Q: The target is the C-terminal cupin domain of a type II phosphomannose isomerase from Aquabacterium: MSPTDLPAAAHLDEAEQRPWGSFEVLAERPAIKLKRLDVQPGARLSLQRHRLRHEHWFVIDGLAEVEVDGTPCTLGPGDSINVPLGAWHRLANIGQGPLTLIEIQTGSGLREDDIERAADDYGRHLPGAAS

The starting design is an 83-residue minibinder: MKRSKEEKKEVADLAIEVIVKYFESEDDDKIKEALGLLGTLVEIFGGKDELIREFVEDPKVKEKFADDKLYKKYIKEFKKVLK

In silico complex, binder last:
């Protein structure tokens, strides 16, 4: 049997929709996940942190405001930022068009439920969200 | 910037697999994403040092391309990212 454990092939239907836009897992291994995030103009992700992973964000197109542990910065195409383990962070599209960025996750546990939200424009930080 | 050398190597190996696949697709939108991944690798390695060249120009990467023309395009675009 051919190993079908290839890194996730880019498939049209693998993008996951979210109220702020979408993300697609481009490839993953047990300790590494590569994602593309597409954020709609004016939208922002939840204020969140992760226990088991570090993140690196690299902007391909658009204009982002990124808050890390309360410190804001603005990123344009070619700019990047690291999100340390356990740091509170939030990504916002402050541009007029779509924001596209690469997210690299590294760590000991890259499960999608490794997330704690403190604030969310869409209410996902409230009781009954995937805890 | 805070990643160990081992983590950087693993990230690079995985990213290059995606980059090769995207260049092989010859889809302009996917190639744009692959260039973003190349830019990300440069940032993770702290700039344009010999380590990133070693991973990107590894002969094993050339073997992953079905067409030598696509490999040459990949190298050409990587050199633009370094400049």
């Amino acid at each position: 049997m051919s190993p079908t454990d290839l890194p996730a092939a880019a498939h049209l239907d693998e993008a996951e929709q979210r109220p702020w836009g979408s993300f697609e897992v481009l490839a993953e291994r047990p300790a590494i996940k590569l994602k593309r995030l597409d954020v709609q103009p004016g939208a922002r992700l939840s204020l969140q942190r992760h226990r088991l992973r570090h993140e690196h964000w690299f902007v391909i197109d658009g204009l982002a405001e990124v808050e890390v542990d309360g410190t804001p910065c603005t990123l344009g195409p070619g700019d990047s930022i690291n999100v340390p383990l356990g740091a509170w962070h939030r990504l916002a599209n402050i541009g007029q068009g779509p924001l596209t960025l690469i997210e690299i996750q590294t760590g000991s546990g890259l499960r999608e439920d490794d997330i704690e939200r403190a604030a969310d424009d869409y209410g996902r930080h409230l009781p009954g969200a995937a805890s | 910037m805070k990643r160990s050398k081992e983590e950087k190597k693993e990230v690079a190996d995985l990213a290059i697999e995606v980059i090769v696949k995207y260049f092989e697709s010859e889809d302009d939108d996917k190639i744009k994403e692959a260039l973003g991944l190349l830019g990300t690798l440069v940032e993770i390695f702290g700039g344009k040092d010999e380590l990133i060249r070693e991973f990107v120009e590894d002969p094993k990467v050339k073997e992953k391309f079905a067409d030598d023309k696509l490999y040459k395009k990949y190298i050409k675009e990587f050199k633009k990212v370094l400049k």

Where do they meet?

A: The binder's first two helices lie across target strands bearing hydrophobic Leu34, Phe58, Ile102 and Ile104, with charged Arg29, Arg36 and Asp61 nearby. All structures and binding effects here are computed predictions, not measurements.

Q: In the binder's second helix, Thr40 touches target Phe58 and Ile104, and Ile44 touches target His56. How would affinity compare with T40A and I44M?

A: Predicted affinity is far higher, and this becomes the working design. Ala40 rests against target Phe58 and Ile102, while Met44 reaches both His56 and Ile104. A smaller residue beside a flexible, nonpolar one may fit more closely, though neither swap can be credited alone.

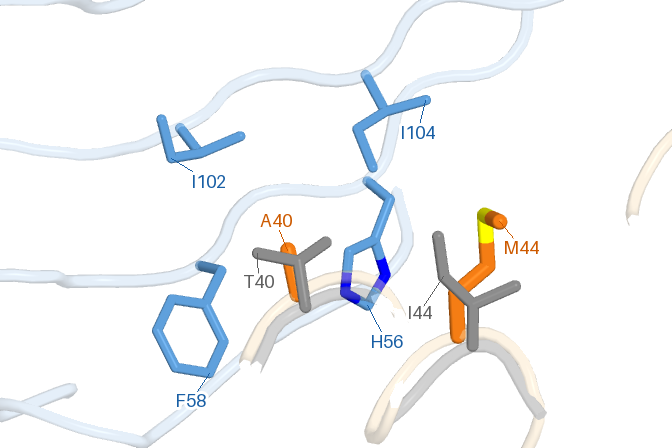
T40A and I44M by target His56, Phe58, Ile102 and Ile104, with old side chains gray, new ones orange and target residues blue. Dashes in these pictures mark polar contacts in a single prediction; the text goes by what most predictions agree on, which may be fewer bonds.

Q: Binder Gly39 only grazes target Phe58. Does G39W gain or lose affinity against the working design?

A: It is predicted to lose heavily. Trp39 reaches target Phe58, Pro77 and Gly78, but binder Lys32 loses target Ile60 and its salt bridge to Asp61. The ring probably disturbs how the helix sits.

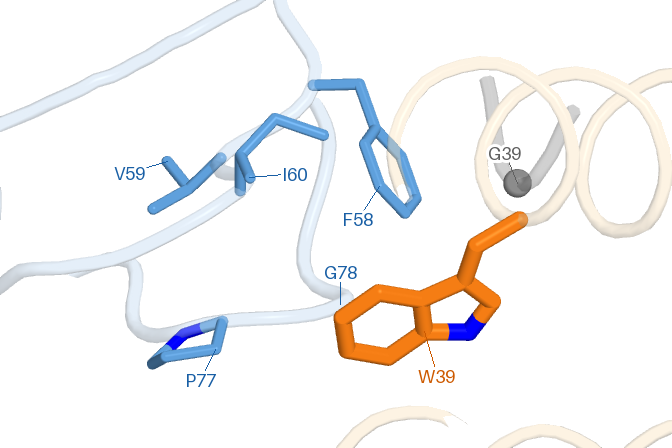
G39W by target Phe58, Pro77 and Gly78.

Q: Binder Gly36 lightly brushes target Phe58, Ile60 and Ile102. Is G36M a gain, a loss or a wash?

A: A large predicted loss. No reliable binding arrangement emerges, so new contacts can't be described. There may be no room for a long side chain.

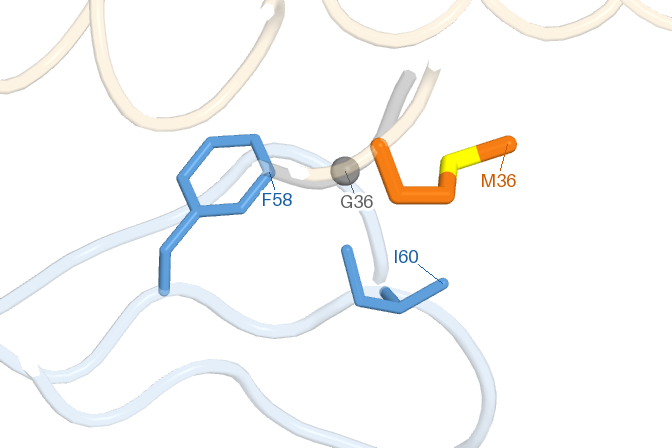
G36M by target Phe58 and Ile60.

Q: Leu14, in the binder's first helix, lies against target Ala27, Glu28, Arg29, Ile32 and Leu34. Should I expect L14G to leave binding intact?

A: Expect it to be much worse. Gly14 hardly reaches that patch. Removing leucine likely sacrifices buried hydrophobic surface, and glycine also tends to destabilize helices.

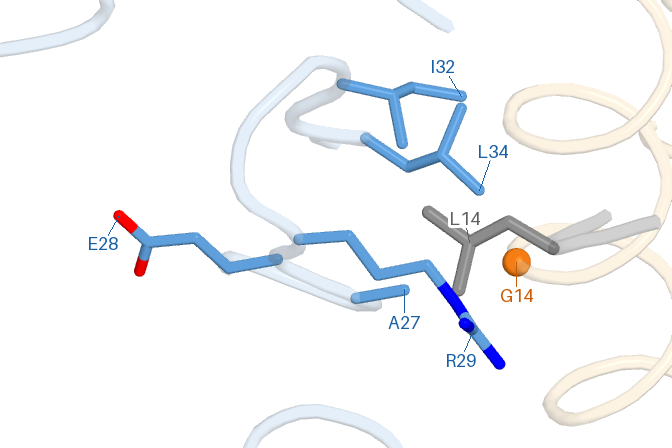
L14G by target Ala27, Glu28, Arg29, Ile32 and Leu34.

Q: The binder's loop residue Arg3 now hydrogen-bonds to and rests on target His54, while its Ala15 skims target Leu34. What do R3T and A15F do together?

A: They loosen the modelled interaction. Thr3 has no lasting contact, Phe15 meets target Leu34 and Ile104, and the binder shifts. The lost hydrogen bond or the added bulk could be responsible.

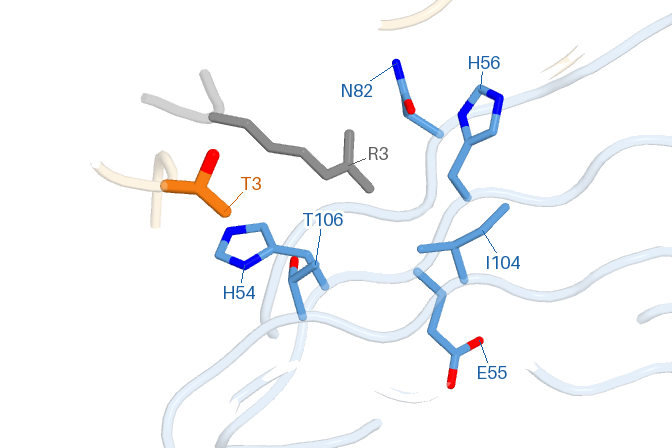
R3T by target His54, Asn82 and Thr106.

Q: Back at binder Gly39, just touching target Phe58, how would G39V compare?

A: Predicted affinity is far lower, with no dependable placement of the binder. Since valine and tryptophan both do badly, this position probably needs to stay tiny.

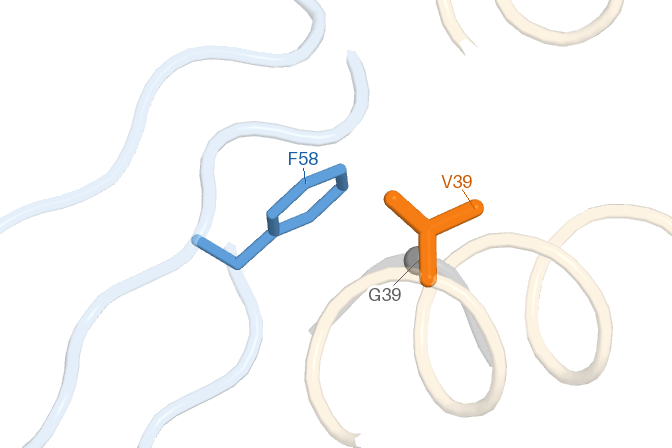
G39V by target Phe58.

Q: Binder Leu37 touches target Leu34, and Ala40 touches target Phe58 and Ile102. Does L37M with A40H gain or lose?

A: It loses predicted affinity. Met37 meets target Ile102, and His40 hydrogen-bonds to His56 while touching Phe58. However, the binder moves, and its Glu43 leaves target Phe58 and Ser80. Crowding by histidine is plausible, but the swaps aren't separated.

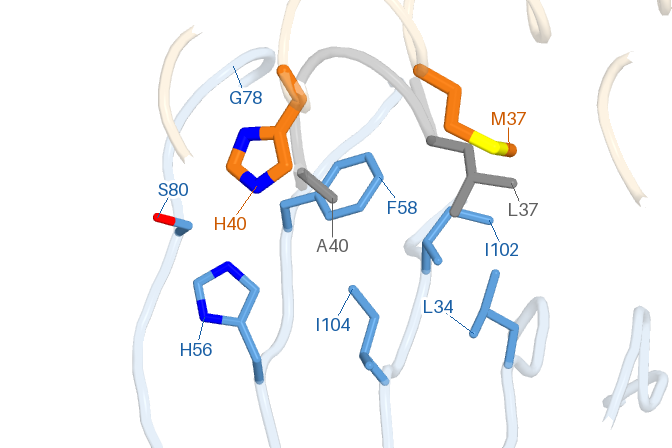
L37M and A40H by target Leu34, His56, Phe58 and Ile102.

Q: And A40Y alone, replacing that methyl group against target Phe58 and Ile102: gain, loss or wash?

A: A steep computed loss, with no trustworthy arrangement of the complex. Tyrosine is probably too large to fit between helix and sheet.

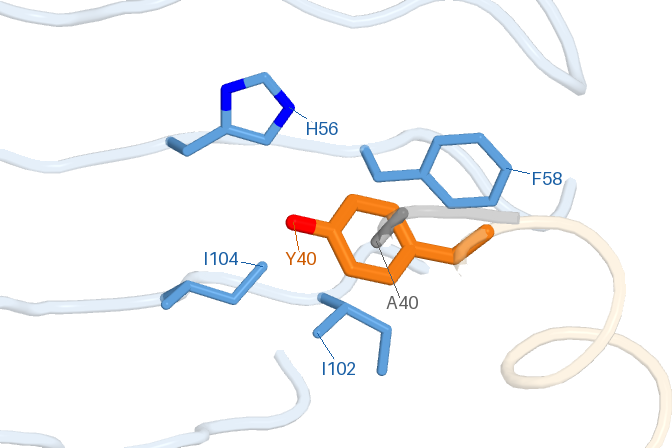
A40Y by target His56, Phe58, Ile102 and Ile104.

Q: Should I expect R3Y to change binding, given binder Arg3's hydrogen bond and packing with target His54?

A: Yes, for the better in the prediction, and it joins the working design. Tyr3 keeps a hydrogen bond to His54, which binder Met1 now touches too. Binder Lys69 and Leu70 gain target Pro77 and Phe58 respectively. The benefit may come from this resettling rather than from the ring itself.

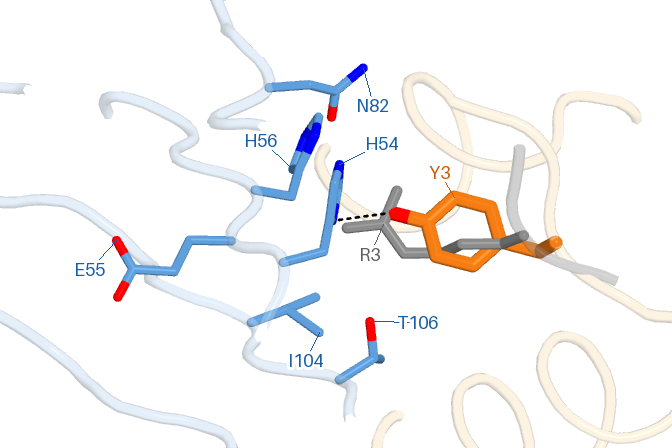
R3Y by target His54, Asn82 and Thr106.

Q: Binder Ala40 now rests on target Phe58. Say what A40W does.

A: It greatly loosens the predicted interaction. Trp40 hydrogen-bonds to target His56 and touches Phe58 and Ile104, but binder Lys32, Leu37 and Glu43 all lose packing. As with the other rings here, bulk seems to cost the neighbours their fit.

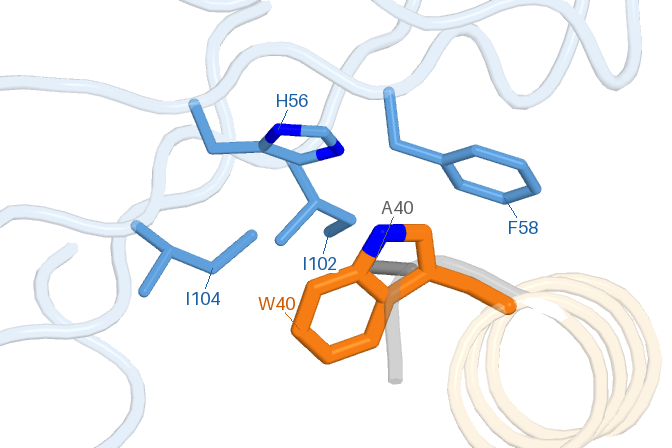
A40W by target His56, Phe58, Ile102 and Ile104.

Q: Binder Gly36 and Gly39 both skim target Phe58, with Gly36 also near Ile60 and Ile102. How would G36F plus G39W compare?

A: Modelled affinity is much lower. Phe36 meets target Ile60, and Trp39 meets Phe58, Pro77 and Gly78. The binder shifts, and its Lys32, Lys69 and Leu70 lose contacts, again suggesting too little room.

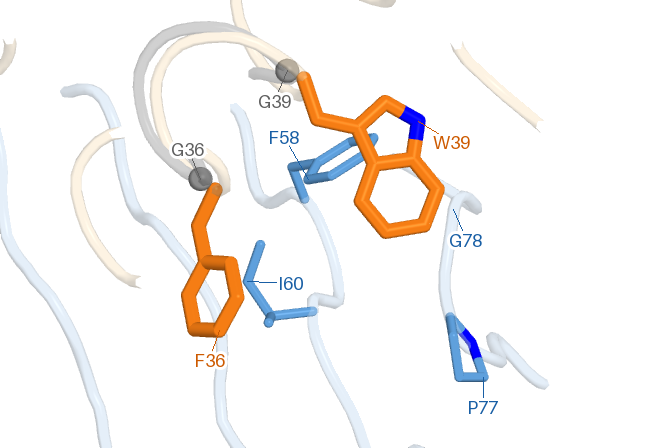
G36F and G39W by target Phe58, Ile60, Pro77 and Gly78, with the old binder overlaid on the new pose.

Q: Binder Met44 lies on target His56 and Ile104. Does M44E gain or lose?

A: It loses a great deal of predicted affinity. Glu44 keeps His56 and hydrogen-bonds to target Asn82, but leaves Ile104. That bond probably can't repay partly burying a charge and giving up hydrophobic contact.

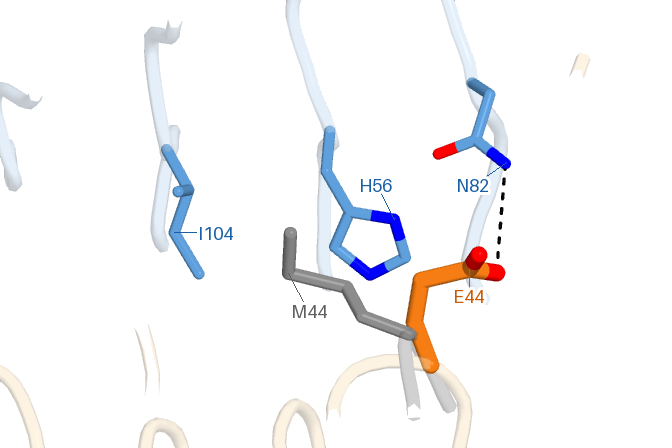
M44E by target His56, Asn82 and Ile104.

Q: Binder Val18 grazes target Leu26, Ala27 and Leu34. Lys73, in the binder's fifth helix, hydrogen-bonds to target Gly78's backbone and forms a salt bridge with Asp79. V18P with K73H: gain, loss or wash?

A: A predicted loss. Pro18 makes little contact, His73 makes none consistently, and binder Glu17 loses its salt bridge to target Arg29. Proline may distort the first helix, while histidine lacks lysine's reach and reliable charge. Either could matter.

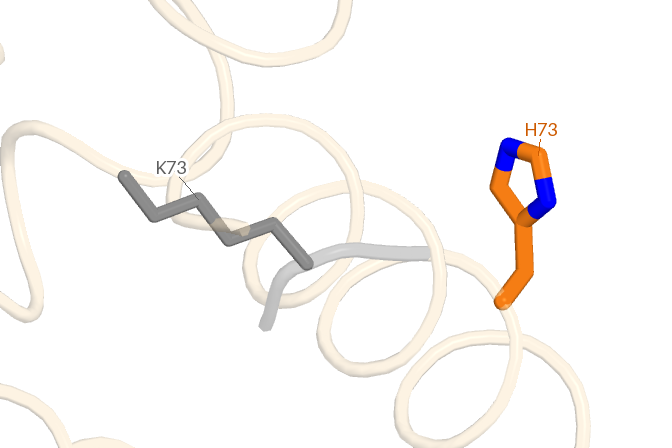
K73H, with the old binder overlaid on the new pose and no target residue near enough to draw.

Q: Binder Glu33 lies against target Arg36 in a salt bridge. Should I expect E33L to change binding?

A: Expect it to stay about the same, and the working design keeps Glu33. Leu33 still touches Arg36, and binder Asp29 takes over the salt bridge, which may compensate.

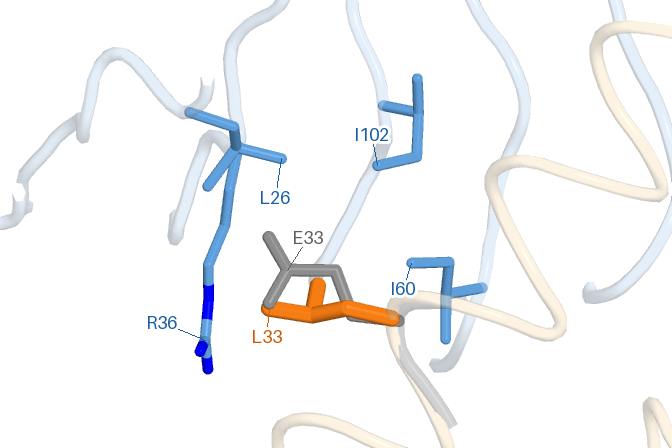
E33L by target Leu26, Arg36, Ile60 and Ile102.

Q: Binder Lys69 rests on target Pro77. What does K69Y do?

A: It loosens the computed interaction. Tyr69 still touches Pro77, and some contacts appear elsewhere, so the contacts don't explain the drop.

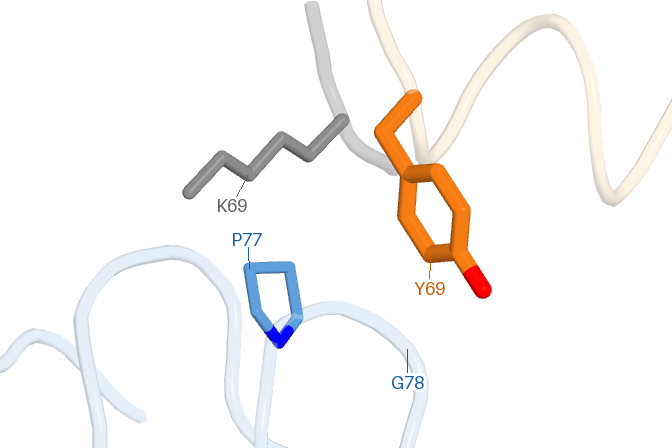
K69Y by target Pro77 and Gly78.

Q: Binder Leu14 covers the target patch around Ile32 and Leu34, and Glu43 touches target Phe58 and Ser80. How would L14M with E43P compare?

A: Predicted affinity is lower. Met14 keeps leucine's partners, but Pro43 only brushes target His56 and Ser80, and binder Met44 loses His56. Proline disrupting the second helix is a likely cause, though it isn't isolated.

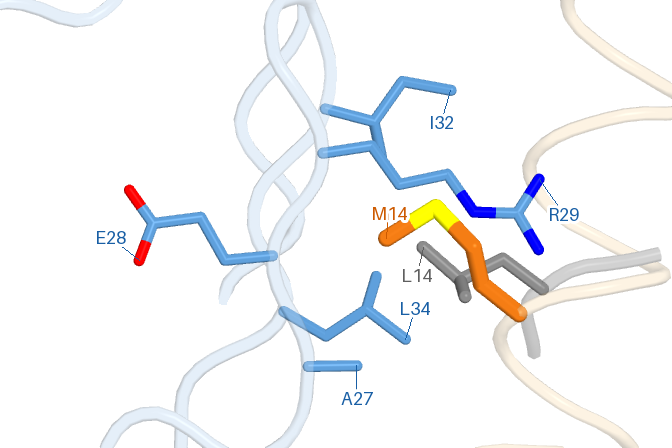
L14M by target Ala27, Glu28, Arg29, Ile32 and Leu34.

Q: Which design comes out best overall?

A: The one carrying R3Y, T40A and I44M, predicted to bind far better than the start, with a confidently modelled interface: MKYSKEEKKEVADLAIEVIVKYFESEDDDKIKEALGLLGALVEMFGGKDELIREFVEDPKVKEKFADDKLYKKYIKEFKKVLK

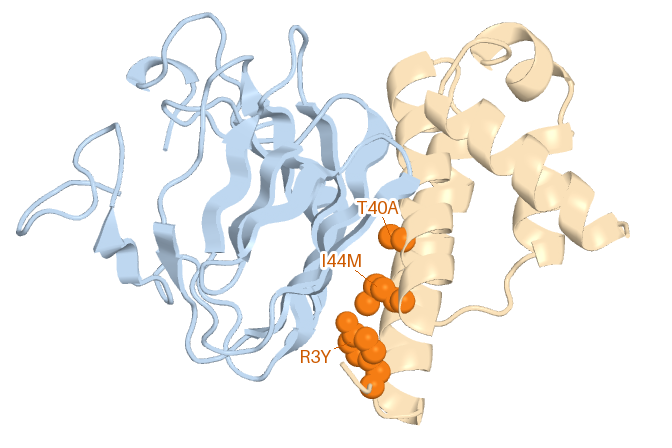
The final complex, with the target pale blue, the binder pale orange and the changed side chains as orange spheres.

Q: What does this target want from a binder?

A: The predictions favor a helix lying close over target Phe58, with glycine at binder positions 36 and 39 and alanine at 40. They favor hydrophobic side chains nearby: Leu14 on target Ile32 and Leu34, Leu37 on Ile102, and Met44 on His56 and Ile104.

Around the edge, the best design pairs binder Tyr3 with target His54, Glu17 with Arg29, Lys32 with Asp61 and Lys73 with Asp79, though these bonds aren't tested individually. Lysine is favored over tyrosine at binder position 69, while the charge at 33 appears replaceable.

The predictions argue against bulk at binder positions 36, 39 and 40, glycine at 14, glutamate at 44 and, less certainly, proline in the contacting helices. Here, a larger side chain's new contacts often come at the expense of its neighbours' fit.